The target, a DUF2300 domain-containing protein from Pseudomonas (possibly one domain of a longer chain): MDNPVASCEALPAAQDWLQKQRRGWRQRLESEVGYNEVNTFAVCRLAFGNPYVDRERQRIYVRGVLSLQDRLDLTHEYLHLAFDAHPNGQDETYIEGLARHLLLE
The starting binder, a nanobody of 124 residues: QVQLQESGGGLVQAGESLRLSCAASGGISSINVMGWFRQAPGKEREFVASIYWSNGASYAMDFVKGRFTISRDNSKNTLYLQMNSLKPEDTAVYYCAATRSIFMSKTADSYDYWGQGTQVTVSS

Everything here, structures and effects on affinity alike, was computed, and no binding was measured. Numbering runs sequentially along each chain, so the nanobody numbers do not follow an antibody scheme.

The site on the target combined helical residues (R28 to S31, F83, Y94, G97, L98, H101 and L102) with two loop stretches, E32 to G34 and A85 to N88, plus D91. It offered nonpolar surface at V33, P87 and L98, aromatic rings at Y94 and H101, and acidic groups at E30, E32 and D91. In the starting model, the binder's framework residue F47 rested on target V33. From CDR2, Y52 contacted H86, N88 and Y94, N55 hydrogen-bonded to N88, A57 met P87, and Y59 covered V33 and P87. From CDR3, I102 and F103 met L98 and H101, while M104 and K106 paired backbone to backbone with V33 and S31. S105 hydrogen-bonded to S31.

The first variant, Y52->T + M104->H, was expected to reduce affinity greatly. Y52 had lain against target H86, N88 and Y94; M104 had made backbone hydrogen bonds to E32 and V33 while its side chain touched V33 and P87. The model found no reliable placement for the variant, so its new contacts are unknown. Threonine is smaller than tyrosine and histidine more polar than methionine, which may have weakened both patches. The starting design remained the baseline.

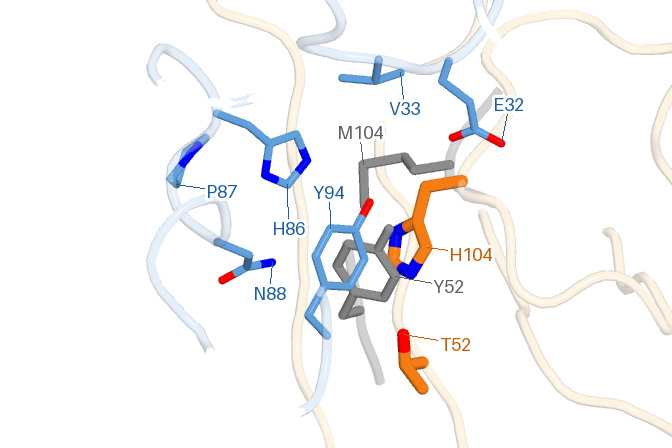
Binder substitutions Y52->T and M104->H near target residues E32, V33, H86, P87, N88 and Y94, with the old side chains gray, the new ones orange and the target blue. The close-ups each come from a single predicted structure, whose polar contacts are dashed; the description keeps to bonds found in a majority of the models.

In S50->T + Y59->W, predicted affinity rose by a large margin. S50 had made no steady contact, whereas T50 touched target V33. W59 kept the contacts of Y59 with V33 and P87. Nearby, I102 also reached G97, and M104 shifted from V33 to H86. The added nonpolar surface of both new side chains probably suited V33 and P87, though their shares cannot be separated. This variant became the baseline.

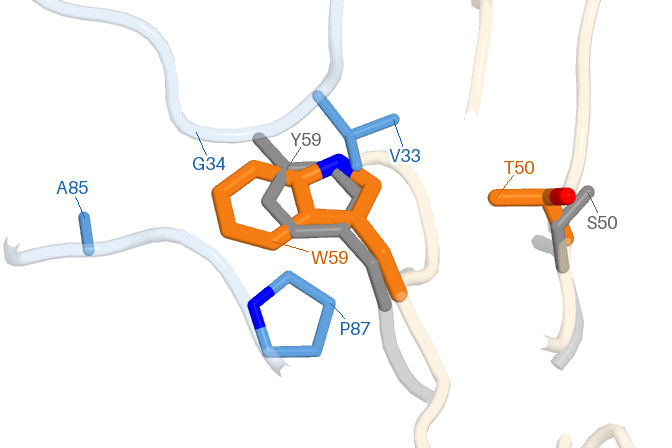
Binder substitutions S50->T and Y59->W beside target residues V33, G34, A85 and P87.

The next variant, I102->P + F103->W, brought a further predicted gain. I102 lost its backbone hydrogen bond to target Y94 and its packing on G97, L98 and H101; P102 only grazed Y94. W103 stayed on L98 and H101 but no longer touched R28 and E32. In exchange, the side chains of S105 and K106 hydrogen-bonded to the backbones of S31 and E30. Those new bonds may have helped, but the contacts do not fully account for the gain. Both substitutions were carried forward.

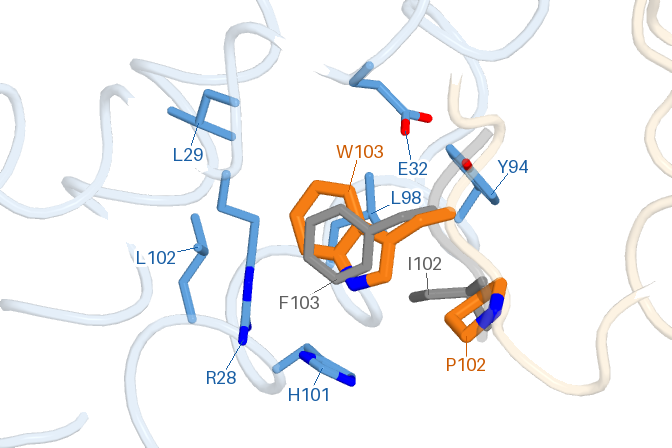
Binder substitutions I102->P and F103->W near target residues R28, L29, E32, Y94, L98, H101 and L102.

With Y52->L + S105->I, a large loss was predicted. L52 still touched target Y94, as Y52 had. I105 lay against S31, but the hydrogen bond from S105 to the backbone of S31 was gone. Isoleucine's side chain cannot hydrogen-bond, and leucine has no aromatic ring to set against Y94; either change could have contributed. The baseline was kept.

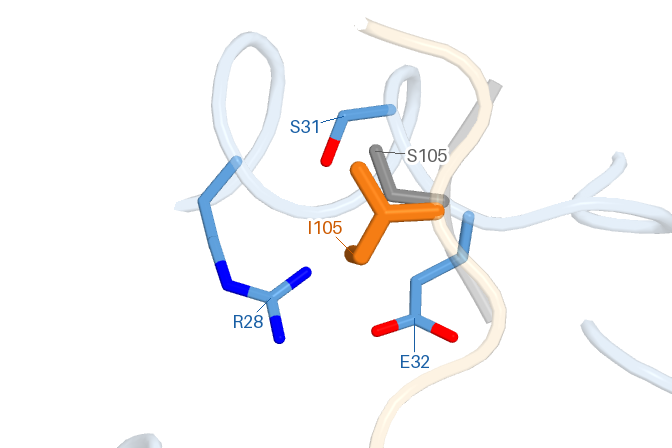
Binder substitution S105->I near target residues R28, S31 and E32.

For W103->H + S105->H, predicted affinity fell sharply. W103 had covered target L98 and H101, and S105 had bonded to the backbone of S31. The variant had no dependable modelled pose, leaving its replacement contacts open. Histidine is smaller and more polar than tryptophan, a likely handicap against L98. The baseline did not change.

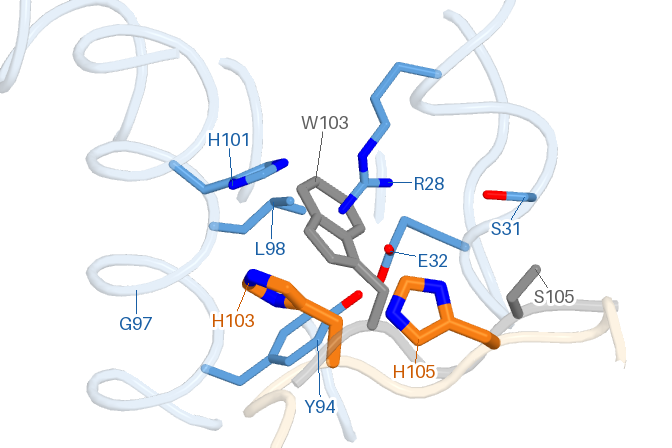
Binder substitutions W103->H and S105->H near target residues R28, S31, E32, Y94, G97, L98 and H101.

The same histidine reappeared in T50->V + W103->H, again with a large predicted decrease in affinity. T50 had touched target V33, and W103 had covered L98 and H101; neither new side chain could be placed with confidence. Valine is close to threonine in size and less polar, so its chemistry offers no obvious reason for the loss, but the pairing leaves its own effect untested. The baseline stood.

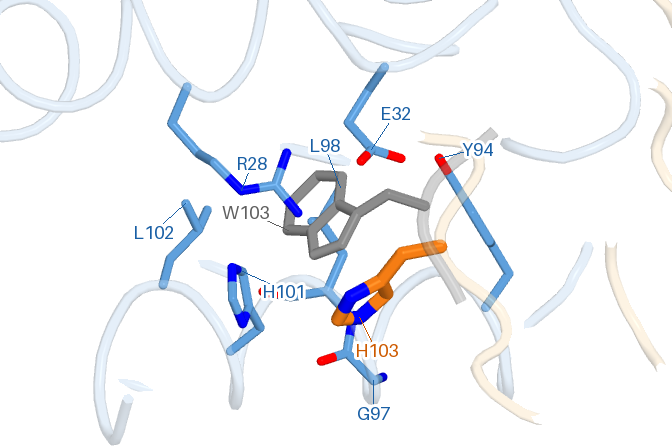
Binder substitution W103->H near target residues R28, E32, Y94, G97, L98, H101 and L102.

W103->Y + T107->S was also expected to reduce affinity strongly. Besides the W103 contacts with target L98 and H101, the baseline had T107 resting on S31. No trustworthy pose emerged for the variant. Tyrosine keeps an aromatic ring but is smaller than tryptophan and carries a polar hydroxyl, which may fit poorly beside L98. The earlier design was retained.

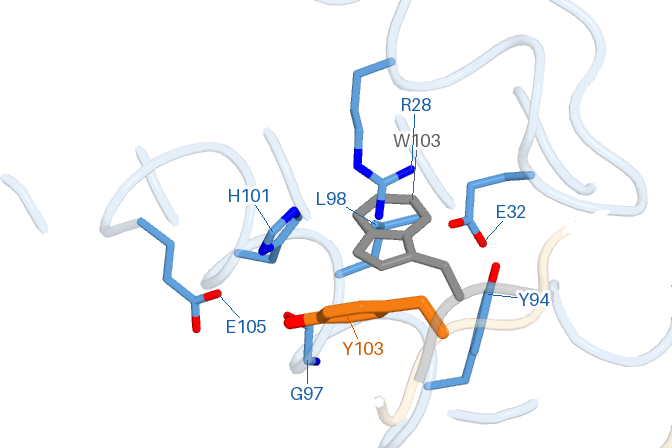
Binder substitution W103->Y near target residues R28, E32, Y94, G97, L98, H101 and E105.

Combining M104->A + T107->R gave another large predicted loss, this time with a clear model. A104 kept the backbone pairing with target V33 and touched its side chain, but lost the backbone hydrogen bond to E32 and the packing on H86 and P87. R107 stayed on S31. Y52 gained H86, while the bonds from S105 and K106 to the backbones of S31 and E30 disappeared. Alanine was probably too small to replace methionine here. The baseline was unchanged.

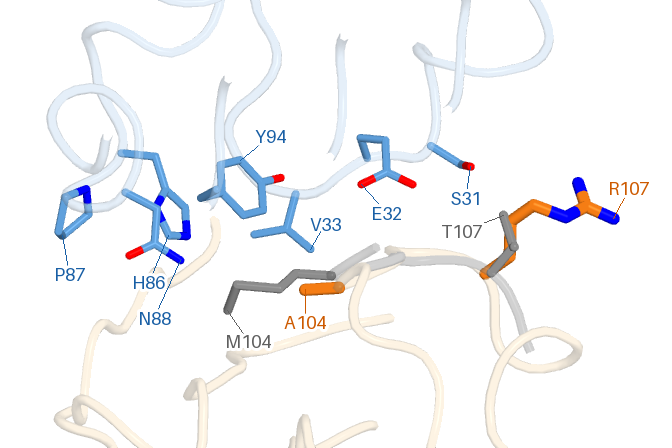
Binder substitutions M104->A and T107->R near target residues S31, E32, V33, H86, P87, N88 and Y94.

T50->W + Y52->M was predicted to lower affinity greatly. T50 had sat on target V33 and Y52 on Y94, and the variant could not be positioned reliably. Tryptophan is far bulkier than threonine, while methionine lacks tyrosine's ring, so crowding at one position and lost aromatic contact at the other are both plausible. Neither substitution was kept.

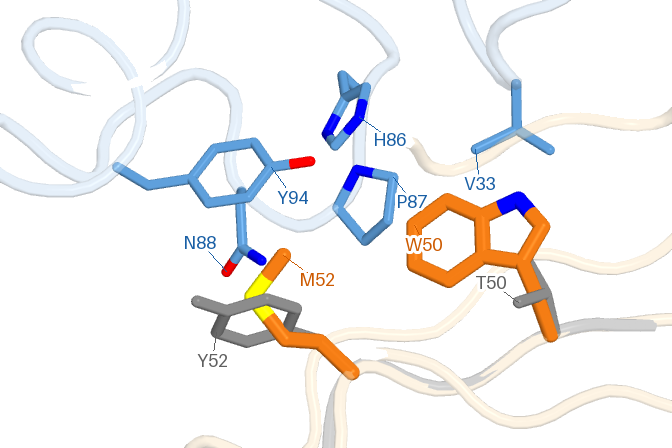
Binder substitutions T50->W and Y52->M, laid onto the earlier design's pose, near target residues V33, H86, P87, N88 and Y94.

In N55->I + W103->Y, predicted affinity dropped by a large amount. N55 had hydrogen-bonded to target N88, and W103 had covered L98 and H101; the modelled position of the variant was too uncertain to read. Isoleucine cannot replace a side-chain hydrogen bond, though tyrosine at 103 had already accompanied one large loss. The baseline remained in place.

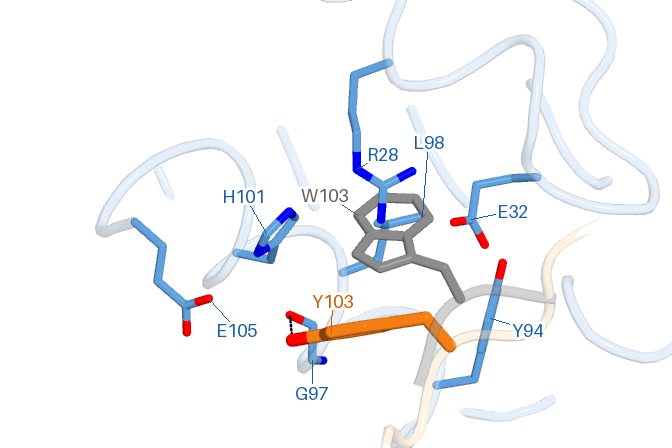
Binder substitution W103->Y, from the variant that also carried N55->I, near target residues R28, E32, Y94, G97, L98, H101 and E105.

A large predicted loss also followed A57->M + K106->E. A57 had fitted against target P87. K106 had bonded through its side chain to the backbone of E30, paired with the backbone of S31 and touched V33. The model gave no firm picture of what replaced these contacts. Glutamate put a negative charge near acidic E30 and E32, a probable source of repulsion, although the larger methionine may also have mattered. The baseline was not replaced.

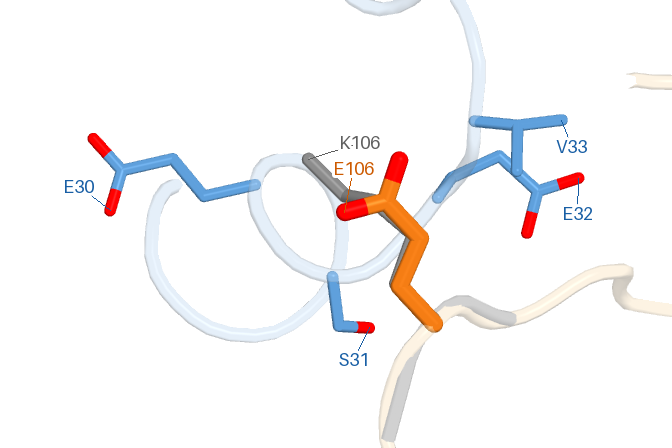
Binder substitution K106->E, laid onto the earlier design's pose, near target residues E30, S31, E32 and V33.

With W103->F + T107->S, predicted affinity was essentially unchanged. F103 covered target L29, E32, L98, H101 and L102, P102 reached H101, and N55 bonded to D91. Against that, S107 hardly met S31, and S105 and K106 lost their bonds to the backbones of S31 and E30. The earlier W103->Y variant also carried T107->S, so the two differed only in tyrosine versus phenylalanine. That comparison suggests tyrosine's polar hydroxyl was poorly tolerated at 103. With no gain, the baseline stayed.

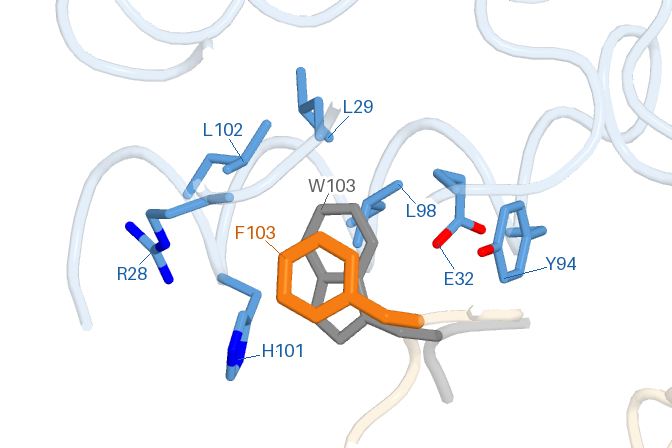
Binder substitution W103->F near target residues R28, L29, E32, Y94, L98, H101 and L102.

P102->I + T107->K was expected to enhance affinity. I102, the starting residue at that position, regained the backbone hydrogen bond to target Y94 and packed on G97 and L98, where P102 had made only slight contact with Y94. K107 stayed on S31, as T107 had, while S105 lost its bond to the S31 backbone. Isoleucine's nonpolar side chain probably suited L98, but the share due to lysine is unknown. Both substitutions entered the new baseline.

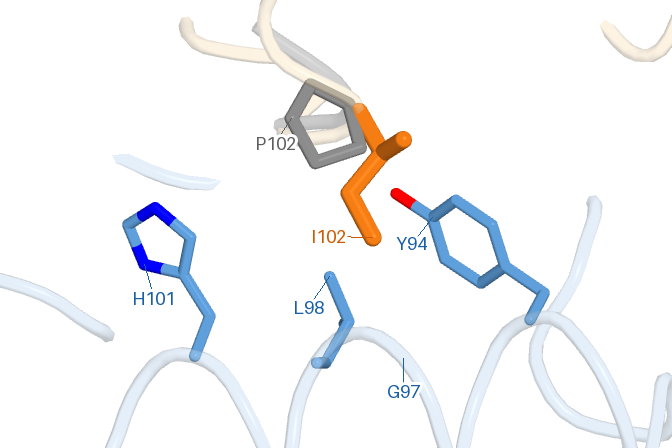
Binder substitution P102->I near target residues Y94, G97, L98 and H101.

For A57->S + M104->F, the prediction was a large loss. A57 had touched target P87, and M104 had joined its backbone bonds to E32 and V33 with side-chain contact to H86 and P87. The variant's placement was unclear. Phenylalanine is nonpolar like methionine but rigid and bulkier, so it may not have fitted the same space. The baseline held.

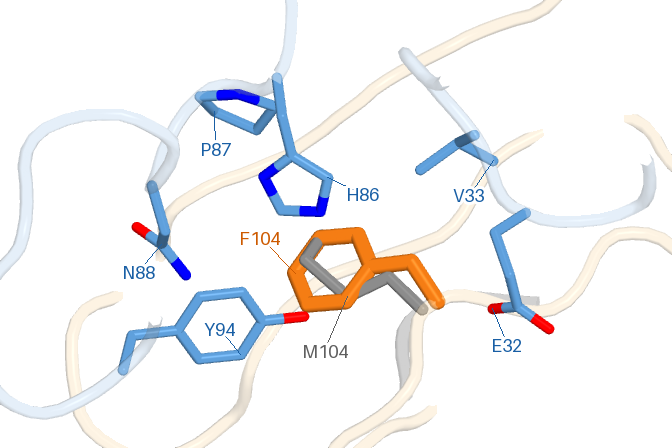
Binder substitution M104->F near target residues E32, V33, H86, P87, N88 and Y94.

N55->R + S58->N led to a predicted decrease in affinity, plain rather than large. R55 exchanged the hydrogen bond to target N88 for a salt bridge with D91. N58, like S58, met P87 only lightly, and K106 lost its bond to the backbone of E30. The new charge pair evidently did not make up for the other changes. The baseline was kept.

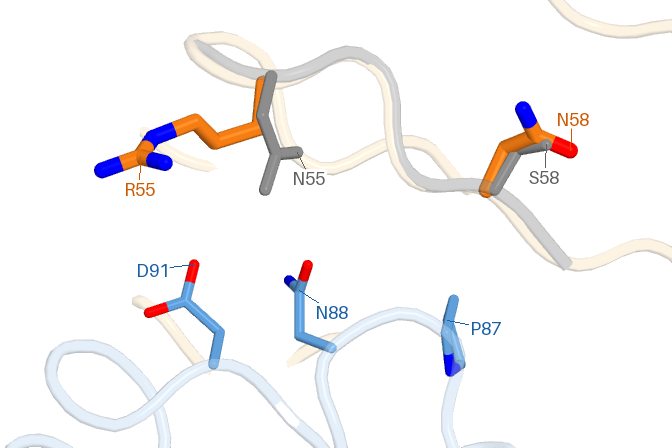
Binder substitutions N55->R and S58->N near target residues P87, N88 and D91.

W59->M + S105->N was predicted to weaken binding greatly, despite several added contacts. M59 touched target V33, G34 and P87; N105 hydrogen-bonded to S31 and E32, which S105 had only brushed; and W103 reached F83. K106 lost its bond to the E30 backbone. Methionine's lack of an aromatic ring may have counted against it, but the contacts alone do not explain so large a loss. The baseline persisted.

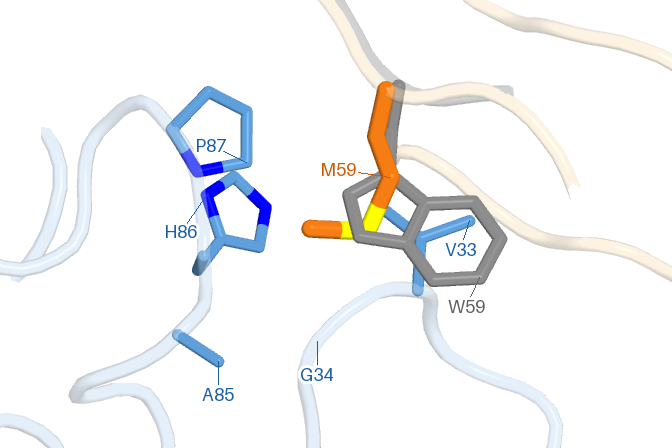
Binder substitution W59->M near target residues V33, G34, A85, H86 and P87.

In W59->Y + M104->Q, predicted affinity again fell steeply. W59 had covered target V33 and P87, and M104 had contacted H86 and P87 beside its backbone bonds to E32 and V33. No secure pose was obtained. Both replacements are more polar than the originals, a likely disadvantage on this largely nonpolar patch. The baseline was left as it was.

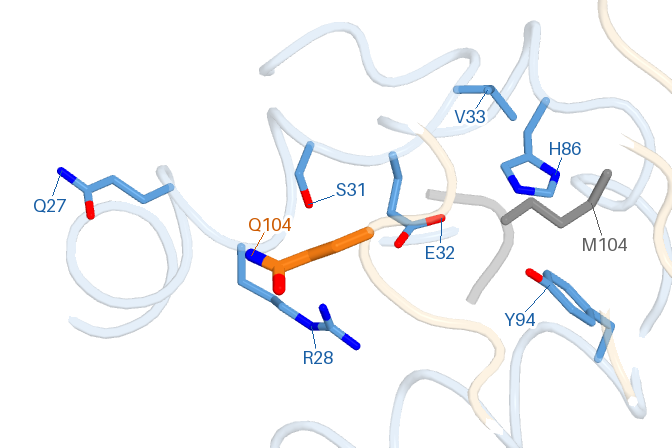
Binder substitution M104->Q, laid onto the earlier design's pose, near target residues Q27, R28, S31, E32, V33, H86 and Y94.

S58->E + S105->E brought a plain predicted loss. E58 remained at the edge of target P87. E105 gained a hydrogen bond to S31 but put its negative charge close to E32, and M104 additionally touched Y94. Repulsion between the like charges probably outweighed the new bond. The baseline was retained.

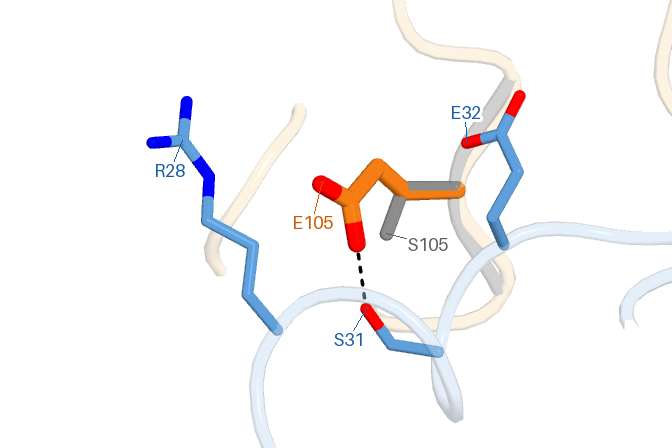
Binder substitution S105->E near target residues R28, S31 and E32.

W59->I + S105->Y was expected to reduce affinity by a large margin. W59 had covered target V33 and P87, while S105 had made only light contact with S31 and E32. The variant's pose could not be trusted. Isoleucine is smaller than tryptophan and has no ring, and tyrosine is much bulkier than serine, so either position could have suffered. The baseline was not displaced.

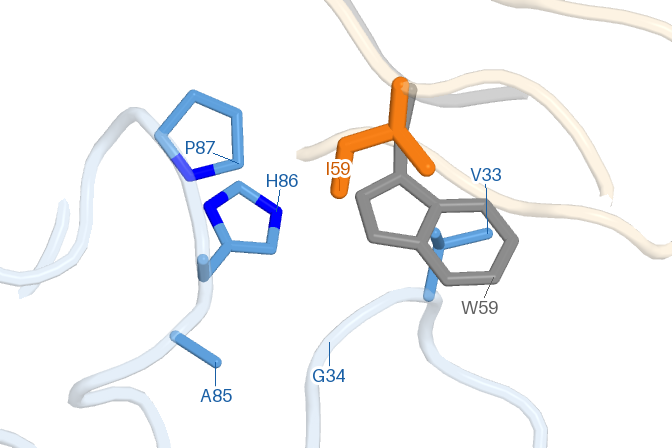
Binder substitution W59->I near target residues V33, G34, A85, H86 and P87.

The best design overall was therefore the P102->I + T107->K variant, with a large predicted gain over the start. It differed from the starting binder by S50->T, Y59->W, F103->W and T107->K.

The final binder: QVQLQESGGGLVQAGESLRLSCAASGGISSINVMGWFRQAPGKEREFVATIYWSNGASWAMDFVKGRFTISRDNSKNTLYLQMNSLKPEDTAVYYCAATRSIWMSKKADSYDYWGQGTQVTVSS

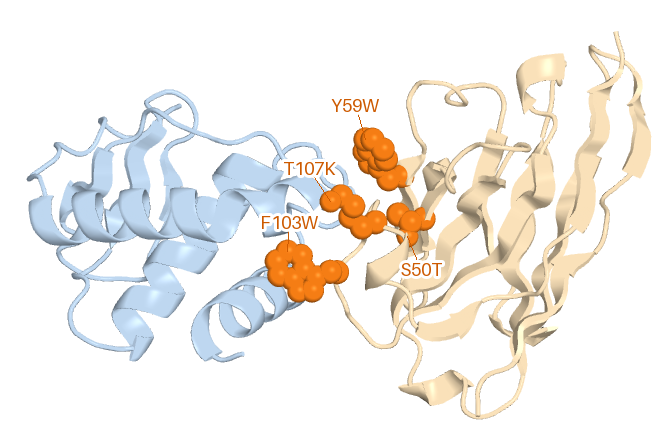
The whole final complex, with the target pale blue, the binder pale orange, and the side chains that differ from the start (T50, W59, W103 and K107) as orange spheres.

The predictions favor a binder that covers two nonpolar patches and keeps a backbone-paired CDR3 between them. On the V33 and P87 side, position 59 favored tryptophan; tyrosine, methionine and isoleucine each accompanied large losses. Position 50 favored the modest threonine, and A57 was best left small. At 52, tyrosine facing target Y94 outlasted threonine, leucine and methionine.

On the L98 and H101 side, position 103 called for a large, mainly nonpolar aromatic. Tryptophan was kept, phenylalanine looked about equal, and tyrosine and histidine fared badly. Isoleucine at 102 fitted beside L98 and bonded to Y94 through its backbone, although proline had also been part of a gain. Between the patches, M104 appeared to need a long, flexible, nonpolar side chain, since histidine, alanine, phenylalanine and glutamine all came with large losses.

Near E30 and E32, the predictions favor lysine at 106 and warn against added negative charge. Serine at 105 was never improved upon, and lysine at 107 was acceptable. N55, which bonds to N88, did better than isoleucine or arginine. Because most substitutions were tried in pairs, these preferences are firmest where several variants agree, as at 59, 103 and 104, and more tentative at 50, 57, 106 and 107.